Interviewer: The target is UPF0122 protein GX816_03985, from Erysipelotrichia.

Target sequence: MKDNLALTKKYSELLDYYGSLLTISQKQIMSDYYLLDLSLSEISDNLKISRSAVLDTIRKASSKLESFETKMRLIEHFKSSKEKHDGMALSAIKELEGKVKNGI

Starting nanobody: EVQLQESGGGLVQAGGSLRLSCAASGSISSFRSMGWYRQAPGKQREVVAVIRSSGLTYYVDSVKGRFTISRDNAKNTVYLQMNSLKPEDTAVYYCNVRPLEDPDLSEWGKGTLVTVSS

The predicted pose of the binder on its target:
């Protein structure tokens, strides 16, 4: 089954923080697959490349996204910071997080 | 084969609201995702919103904050609430579903026309 709740949440979140570090093609294919829920066949047909090329791109981009979080830990740090704070501090952390997701 | 019936399209003035509905002939809990796409004259069909079985949603940037996708499992219906409509939203809107049991298939409705006048 393509769509697992845990995998979808994982890669949707990774794309939010790190999608801008992928190539245009990698980001598009990952978004099609995990955000838009397109099948490998639909993506293959839309881009006029083989299903195996789509799958290979997904595997490589997934590995890149995981490596970015292993090295930078942005998701981990923001999650921890939001758990430790409330009030105005929490609001400031959420504002900074939003700027990171937009690629500041 | 799943049959989809869209409704709720029509003519509305800019700034107005419409609610599109898509009733499915089978249980919508059997779909991994449901969504709305639109096609304006002379343009390619584009995604508007997708809701996954998990409840996760996706919106194209141009409709964020104005459109809300939702579903009602009891009525086997997916909805698109469209607020603050603009002439640029004029298009035929299509309902789409993706079944759990066949990952390579999706089913499309016949479309409902939305026209937003200035």
């Amino acid at each position: 089954m393509k769509d697992n709740l845990a995998l979808t949440k994982k890669y949707s979140e990774l794309l939010d923080y790190y999608g801008s570090l992928l190539t245009i093609s990698q980001k598009q294919i990952m978004s099609d697959y995990y955000l838009l829920d397109l099948s490998l066949s639909e993506i293959s047909d839309n881009l006029k490349i083989s299903r195996s090329a789509v799958l290979d791109t997904i595997r490589k981009a997934s590995s890149k996204l995981e490596s970015f979080e292993t090295k930078m830990r942005l998701i981990e740090h923001f999650k921890s910071s939001k758990e430790k704070h409330d009030g105005m501090a929490l609001s400031a952390i959420k504002e900074l997080e939003g700027k990171v997701k937009n690629g500041i | 084969e799943v049959q989809l019936q869209e409704s709720g399209g029509g003519l509305v003035q800019a700034g107005g609201s419409l609610r599109l509905s898509c009733a499915a002939s089978g249980s919508i809990s059997s779909f991994r995702s449901m969504g709305w796409y639109r096609q304006a004259p002379g343009k390619q069909r584009e995604v508007v919103a997708v809701i996954r079985s998990s409840g996760l949603t996706y919106y194209v940037d141009s409709v964020k904050g104005r459109f809300t996708i939702s579903r009602d499992n009891a009525k086997n219906t997916v909805y698109l609430q469209m607020n603050s409509l603009k002439p640029e939203d004029t298009a035929v809107y299509y309902c789409n579903v993706r079944p759990l049991e066949d990952p390579d298939l999706s089913e499309w409705g016949k479309g409902t026309l939305v026209t937003v006048s200035s």

Designer: The structures and binding outcomes here are all computed predictions, with no measurements behind them.

Interviewer: Numbering each chain sequentially, what happens with the nanobody edits p.Arg52Tyr and p.Tyr58Leu in CDR2, plus p.Glu101Gly in CDR3?

Designer: Computed binding goes down, so the starting design remains the baseline. There, binder Arg52 forms salt bridges with target Asp3 and Asp37, binder Tyr58 rests against target Leu35 and Leu36, and binder Glu101 has no steady partner. The variant has no reliable predicted pose, and the blame cannot be divided among its edits.

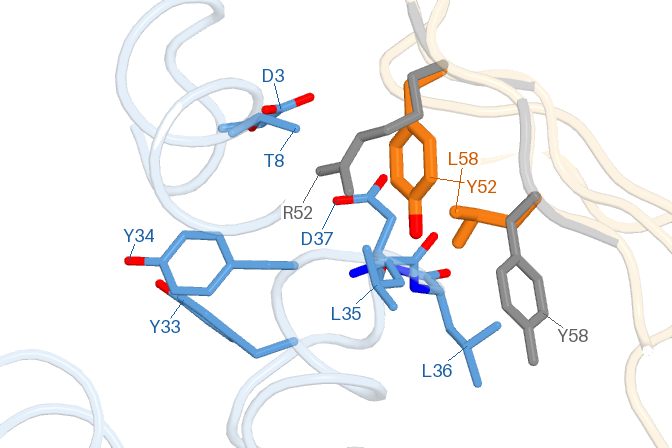
Edits p.Arg52Tyr and p.Tyr58Leu are overlaid on the baseline pose, with old side chains gray, new ones orange and target residues, including Asp3, Leu35 and Asp37, blue. Each close-up shows one of several predicted models, with close polar atoms joined by dashes; some don't hold up in repeat predictions, and the text doesn't count them.

Interviewer: What about p.Ser33Tyr in CDR1?

Designer: It lowers computed binding. Binder Ser33 sits against target Asp37 and hydrogen-bonds to it. Tyrosine also has a hydroxyl, but its ring may be too bulky here, although the variant's placement is too uncertain to show that.

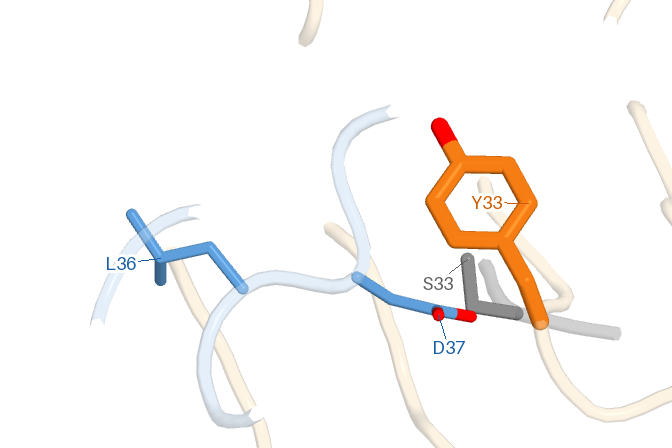
Edit p.Ser33Tyr appears beside target Leu36 and Asp37.

Interviewer: And p.Asp104Trp in CDR3?

Designer: Computed binding falls. Binder Asp104 hydrogen-bonds to target Ser41, and a large indole is probably a poor substitute for a carboxylate at this polar spot. The tryptophan's own contacts cannot be assigned.

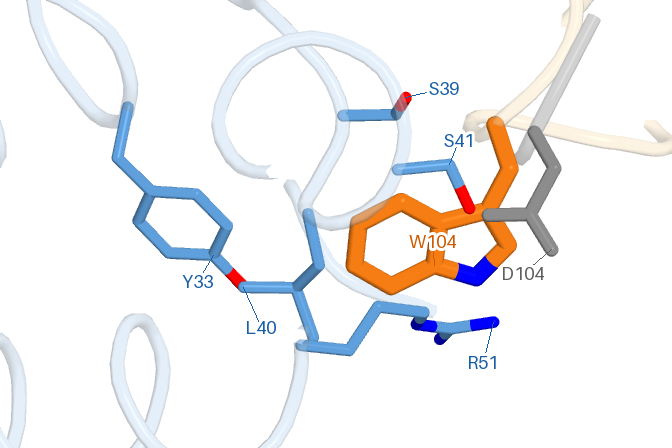
Edit p.Asp104Trp is overlaid on the baseline pose near target Ser39, Ser41 and Arg51.

Interviewer: How do p.Arg32Lys and p.Ser33Gly in CDR1 fare with p.Arg98Gly in CDR3?

Designer: Together they bring computed binding down. All three original residues touch target Asp37, with binder Arg32 forming a salt bridge to it, while binder Arg98 pairs with target Glu42. The glycines plausibly thin out this network, but no dependable pose confirms it.

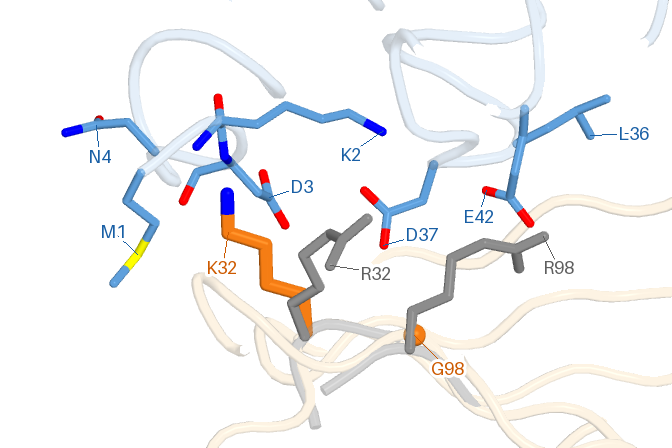
Edits p.Arg32Lys and p.Arg98Gly are placed on the baseline pose near target Asp37 and Glu42.

Interviewer: What does p.Arg52Phe do?

Designer: Computed binding drops. Besides its salt bridges, binder Arg52 touches target Thr8 and hydrogen-bonds to the backbone of target Tyr34. A phenyl ring has no polar group to offer, which may matter, though where it settles is unclear.

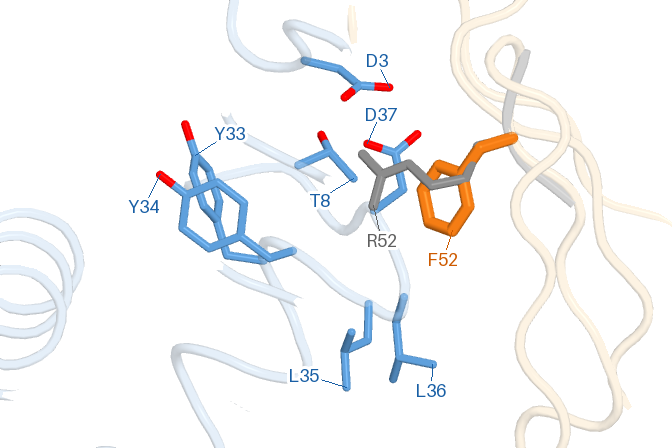
Edit p.Arg52Phe is overlaid on the baseline pose among target Asp3, Thr8, Tyr34 and Asp37.

Interviewer: Suppose CDR2 takes p.Val50Tyr, p.Leu56Gln and p.Tyr58Ala.

Designer: Computed binding goes down. In the baseline, binder Val50 and Tyr58 cover the target's Leu35 and Leu36 patch, and binder Leu56 leans on target Lys9. Hydrophobic packing may suffer, but the new arrangement is unresolved and no edit is isolated.

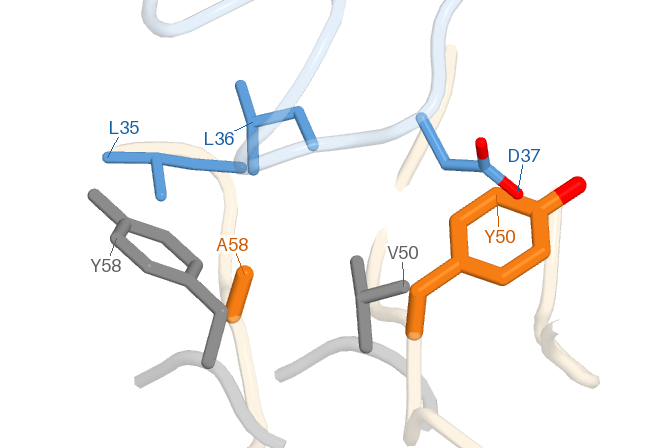
Edits p.Val50Tyr and p.Tyr58Ala appear with target Leu35, Leu36 and Asp37.

Interviewer: What comes of p.Ser33Pro with p.Asp104Asn?

Designer: Lower computed binding, and no trustworthy pose. Proline removes the serine hydroxyl beside target Asp37 and constrains the backbone, while asparagine removes the charge near target Ser41. Either could be responsible.

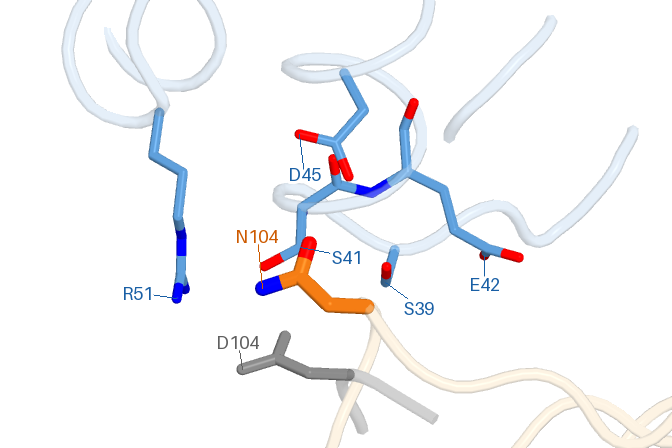
Edit p.Asp104Asn is placed on the baseline pose near target Ser41 and Arg51.

Interviewer: And p.Tyr58Asp with p.Arg98His?

Designer: The pair reduces computed binding. Aspartate puts a charge where the binder meets two target leucines, and the shorter, mostly neutral histidine is unlikely to keep the salt bridge to target Glu42. Both explanations are inferred from the old contacts, since the new ones are uncertain.

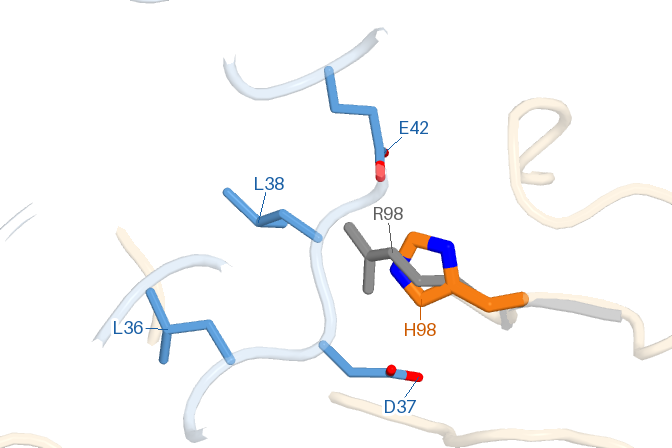
Edit p.Arg98His is overlaid on the baseline pose beside target Asp37 and Glu42.

Interviewer: How about p.Val50Pro, p.Arg98Asn and p.Asp104Ser?

Designer: Computed binding declines. The original side chains meet target Leu36, Glu42 and Ser41, respectively. Proline may distort its strand and the shorter polar residues may fall short of their partners, but the variant cannot be positioned reliably.

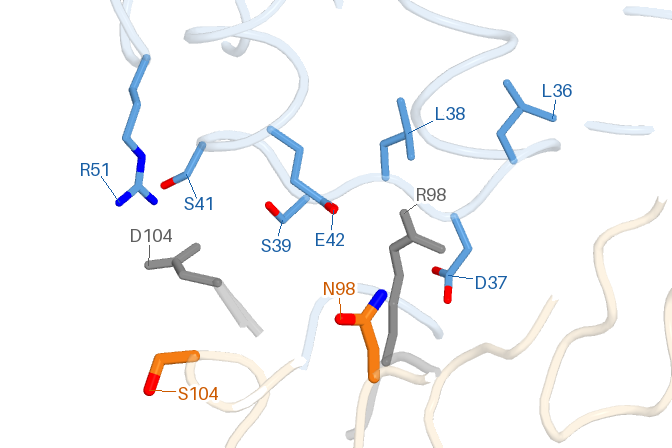
Edits p.Arg98Asn and p.Asp104Ser are placed on the baseline pose near target Asp37, Ser41 and Glu42.

Interviewer: What does p.Ser33Lys give?

Designer: A decrease in computed binding. Lysine might seem suited to target Asp37, yet like tyrosine it yields no convincing pose. The close hydrogen bond from binder Ser33 probably calls for a small side chain.

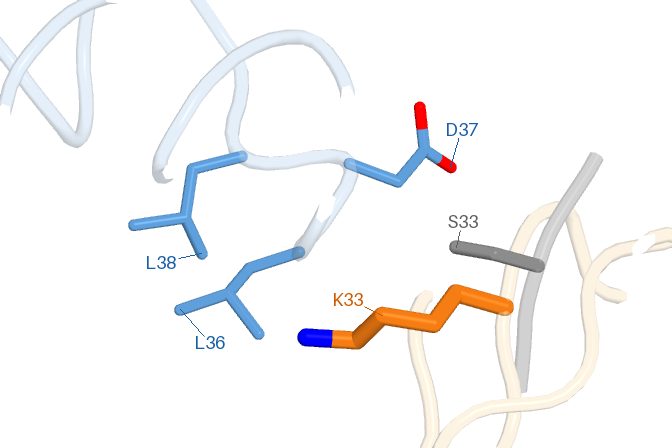
Edit p.Ser33Lys appears beside target Leu36, Asp37 and Leu38.

Interviewer: What happens with p.Arg32Gln and p.Arg98Tyr?

Designer: Computed binding goes down. The binder gives up two positive charges that pair with target Asp37 and Glu42. That is a plausible cause, although any replacement contacts remain unknown.

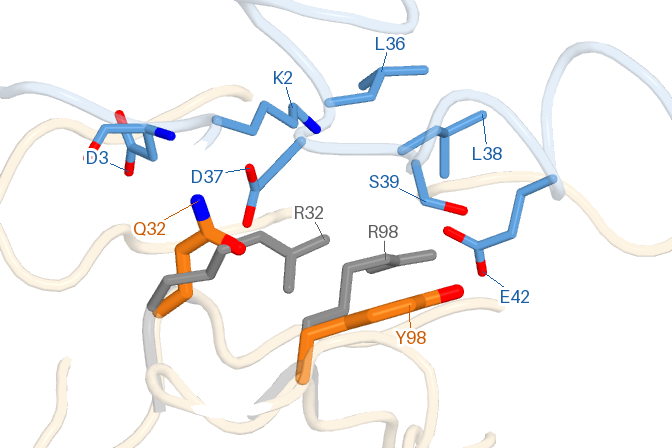
Edits p.Arg32Gln and p.Arg98Tyr are overlaid on the baseline pose near target Lys2, Asp37 and Glu42.

Interviewer: And p.Leu56Ile with p.Arg98Leu?

Designer: This variant also loses computed binding and lacks a clear pose. Isoleucine keeps similar chemistry beside target Lys9, whereas leucine cannot form a salt bridge with target Glu42. That makes p.Arg98Leu the likelier cause, without proving it.

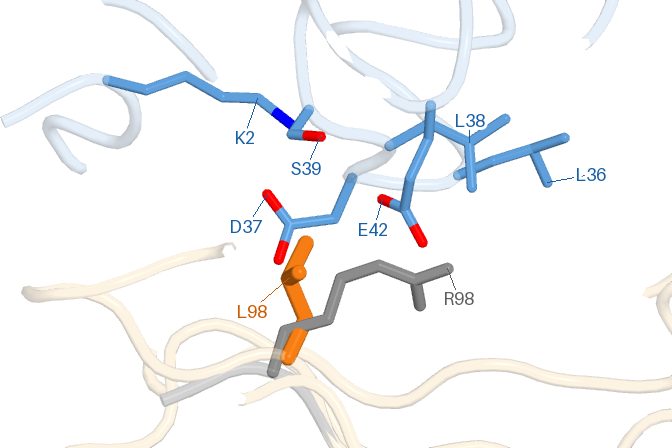
Edit p.Arg98Leu is placed on the baseline pose beside target Asp37, Leu38 and Glu42.

Interviewer: How does p.Arg52Tyr fare alone?

Designer: Computed binding falls, so this edit is unfavorable even without its earlier companions. As with phenylalanine, no firm pose emerges. A six-membered ring may fit poorly where arginine meets target Thr8, Tyr34 and Asp37.

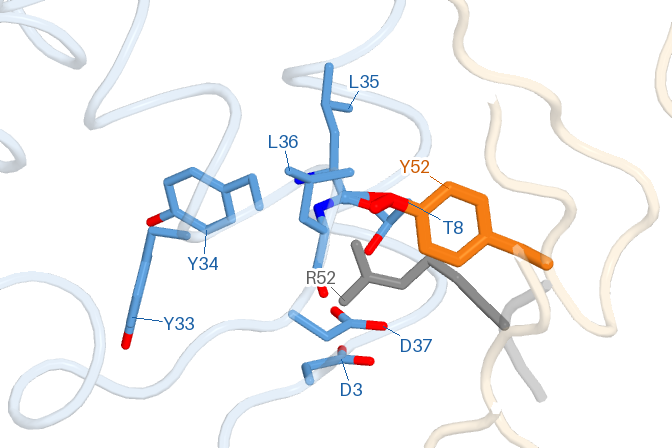
Edit p.Arg52Tyr appears among target Asp3, Thr8, Tyr34 and Asp37.

Interviewer: What about p.Arg52His?

Designer: Computed binding goes up sharply, and this variant becomes the baseline. Binder His52 still lies against target Asp37, but hydrogen-bonds to the backbone of target Leu35 instead of Tyr34. Both of the arginine's salt bridges disappear, as does the contact between binder Val50 and target Leu36.

Those bridges are therefore dispensable in the predictions. My inference is that a compact ring with hydrogen-bonding nitrogens fits against this backbone better than arginine or the larger rings.

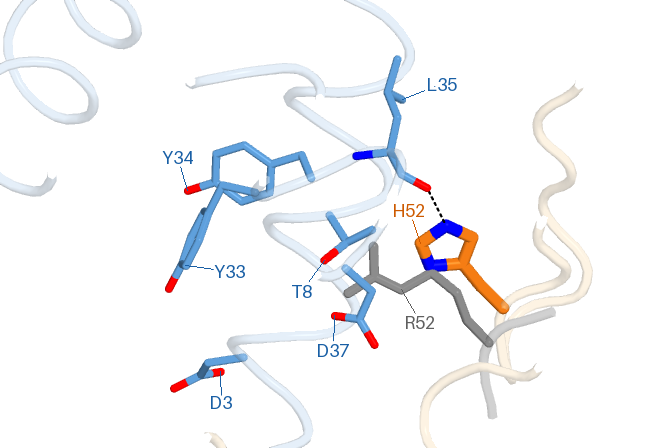
Edit p.Arg52His appears among target Asp3, Tyr34, Leu35 and Asp37.

Interviewer: On that baseline, what do p.Arg98Lys and p.Asp104Glu do?

Designer: They raise computed binding, and both carry forward. Binder Lys98 keeps the contact with target Asp37 and the salt bridge to Glu42, though it loses the arginine's contact with target Leu38. Binder Glu104 keeps the hydrogen bond to target Ser41 and adds a salt bridge to target Arg51, perhaps through its longer reach.

The framework also gains contacts: binder Tyr37 hydrogen-bonds to target Glu42, binder Gln44 to the backbone of target Asp45, and binder Val47 meets target Leu38. Binder Tyr58 leaves target Leu36. Neither edit can take the credit alone.

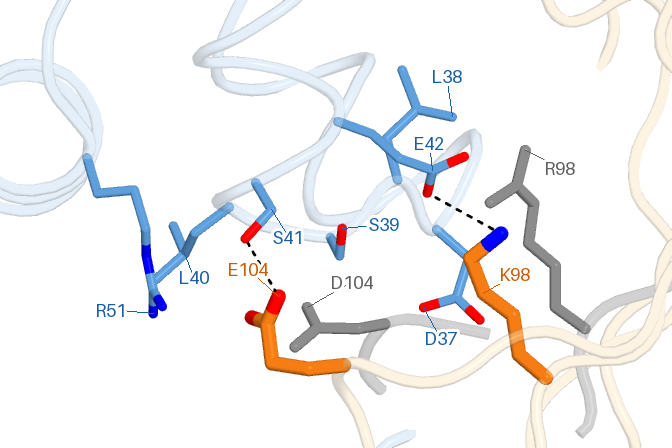
Edits p.Arg98Lys and p.Asp104Glu appear with target Asp37, Ser41, Glu42 and Arg51.

Interviewer: What follows from p.Phe31Tyr and p.Met34Ala in CDR1, with p.Ser54Asp in CDR2?

Designer: Computed binding rises, and all three join the baseline. Binder positions 31 and 34 have no steady target contact before or after, and position 54 touches target Leu5 either way. Elsewhere, binder His52 gains contact with target Leu5, and binder Glu104 with target Ser39. The loops may settle differently, but the edited residues' own contacts do not explain the gain.

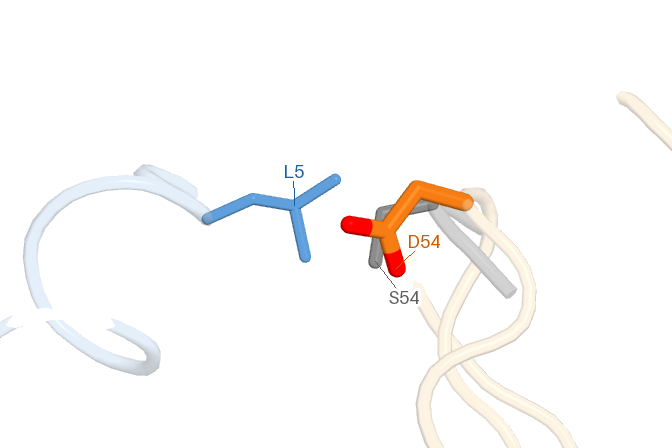
Edit p.Ser54Asp appears beside target Leu5.

Interviewer: And p.Arg32Lys by itself?

Designer: Computed binding goes down, so the arginine stays. Both side chains form a salt bridge with target Asp37, but arginine lies against target Lys2, whereas lysine lies against Asp37 itself. Charge alone seems insufficient, and arginine's broad guanidinium group may supply useful packing.

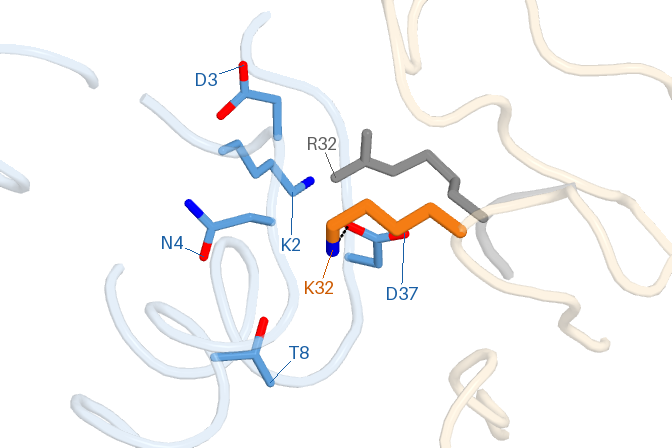
Edit p.Arg32Lys appears near target Lys2, Asp3 and Asp37.

Interviewer: What about p.Tyr58Leu, p.Glu101Gly and p.Glu104Asp?

Designer: Computed binding drops steeply, and the baseline stands. By now binder Tyr58 touches target Thr8, Ser12 and Leu35 and hydrogen-bonds to that serine, while leucine keeps only the Leu35 contact. Binder Asp104 retains hydrogen bonds to target Ser39 and Ser41 and the bridge to target Arg51, but loses glutamate's packing against both serines and its bond to the Ser41 backbone.

Binder position 101 only grazes the target either way, and a new salt bridge from binder Arg32 to target Asp3 does not compensate. The losses at 58 and 104 are plausible causes, though glycine could also loosen CDR3.

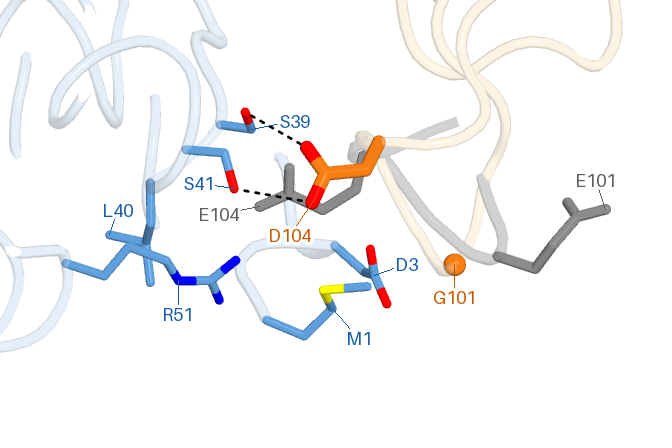
Edits p.Glu104Asp and p.Glu101Gly appear with target Met1, Asp3, Ser39, Ser41 and Arg51.

Interviewer: Which design comes out best overall?

Designer: The one carrying p.Phe31Tyr, p.Met34Ala, p.Arg52His, p.Ser54Asp, p.Arg98Lys and p.Asp104Glu. Its computed binding is far above the start's, and its interface is predicted with confidence.

Its sequence: EVQLQESGGGLVQAGGSLRLSCAASGSISSYRSAGWYRQAPGKQREVVAVIHSDGLTYYVDSVKGRFTISRDNAKNTVYLQMNSLKPEDTAVYYCNVKPLEDPELSEWGKGTLVTVSS

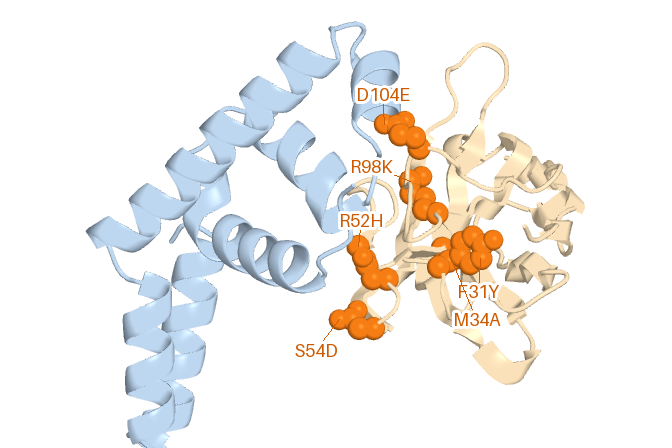
The whole complex shows the target in pale blue and the binder in pale orange, with side chains that differ from the start as orange spheres.

Interviewer: What does this target want from a binder?

Designer: The predictions favor surrounding target Asp37 with an arginine at binder position 32, a small hydrogen-bonding serine at 33 and a histidine at 52 that reaches the target's Leu35 backbone. That histidine is the only gain traced to a single edit.

With support mostly from combined edits, they also favor a positive side chain at binder position 98 for target Glu42, and glutamate at 104 for target Ser39, Ser41 and Arg51. Binder Val47, Val50 and Tyr58 cover the target's Leu35, Leu36 and Leu38, with the tyrosine also hydrogen-bonding to target Ser12.

On the binder, the predictions argue against lysine at 32, bulky residues at 33, phenylalanine or tyrosine at 52, and tryptophan at 104. Less directly, they argue against removing the charge at 98 or replacing the tyrosine at 58 with something smaller.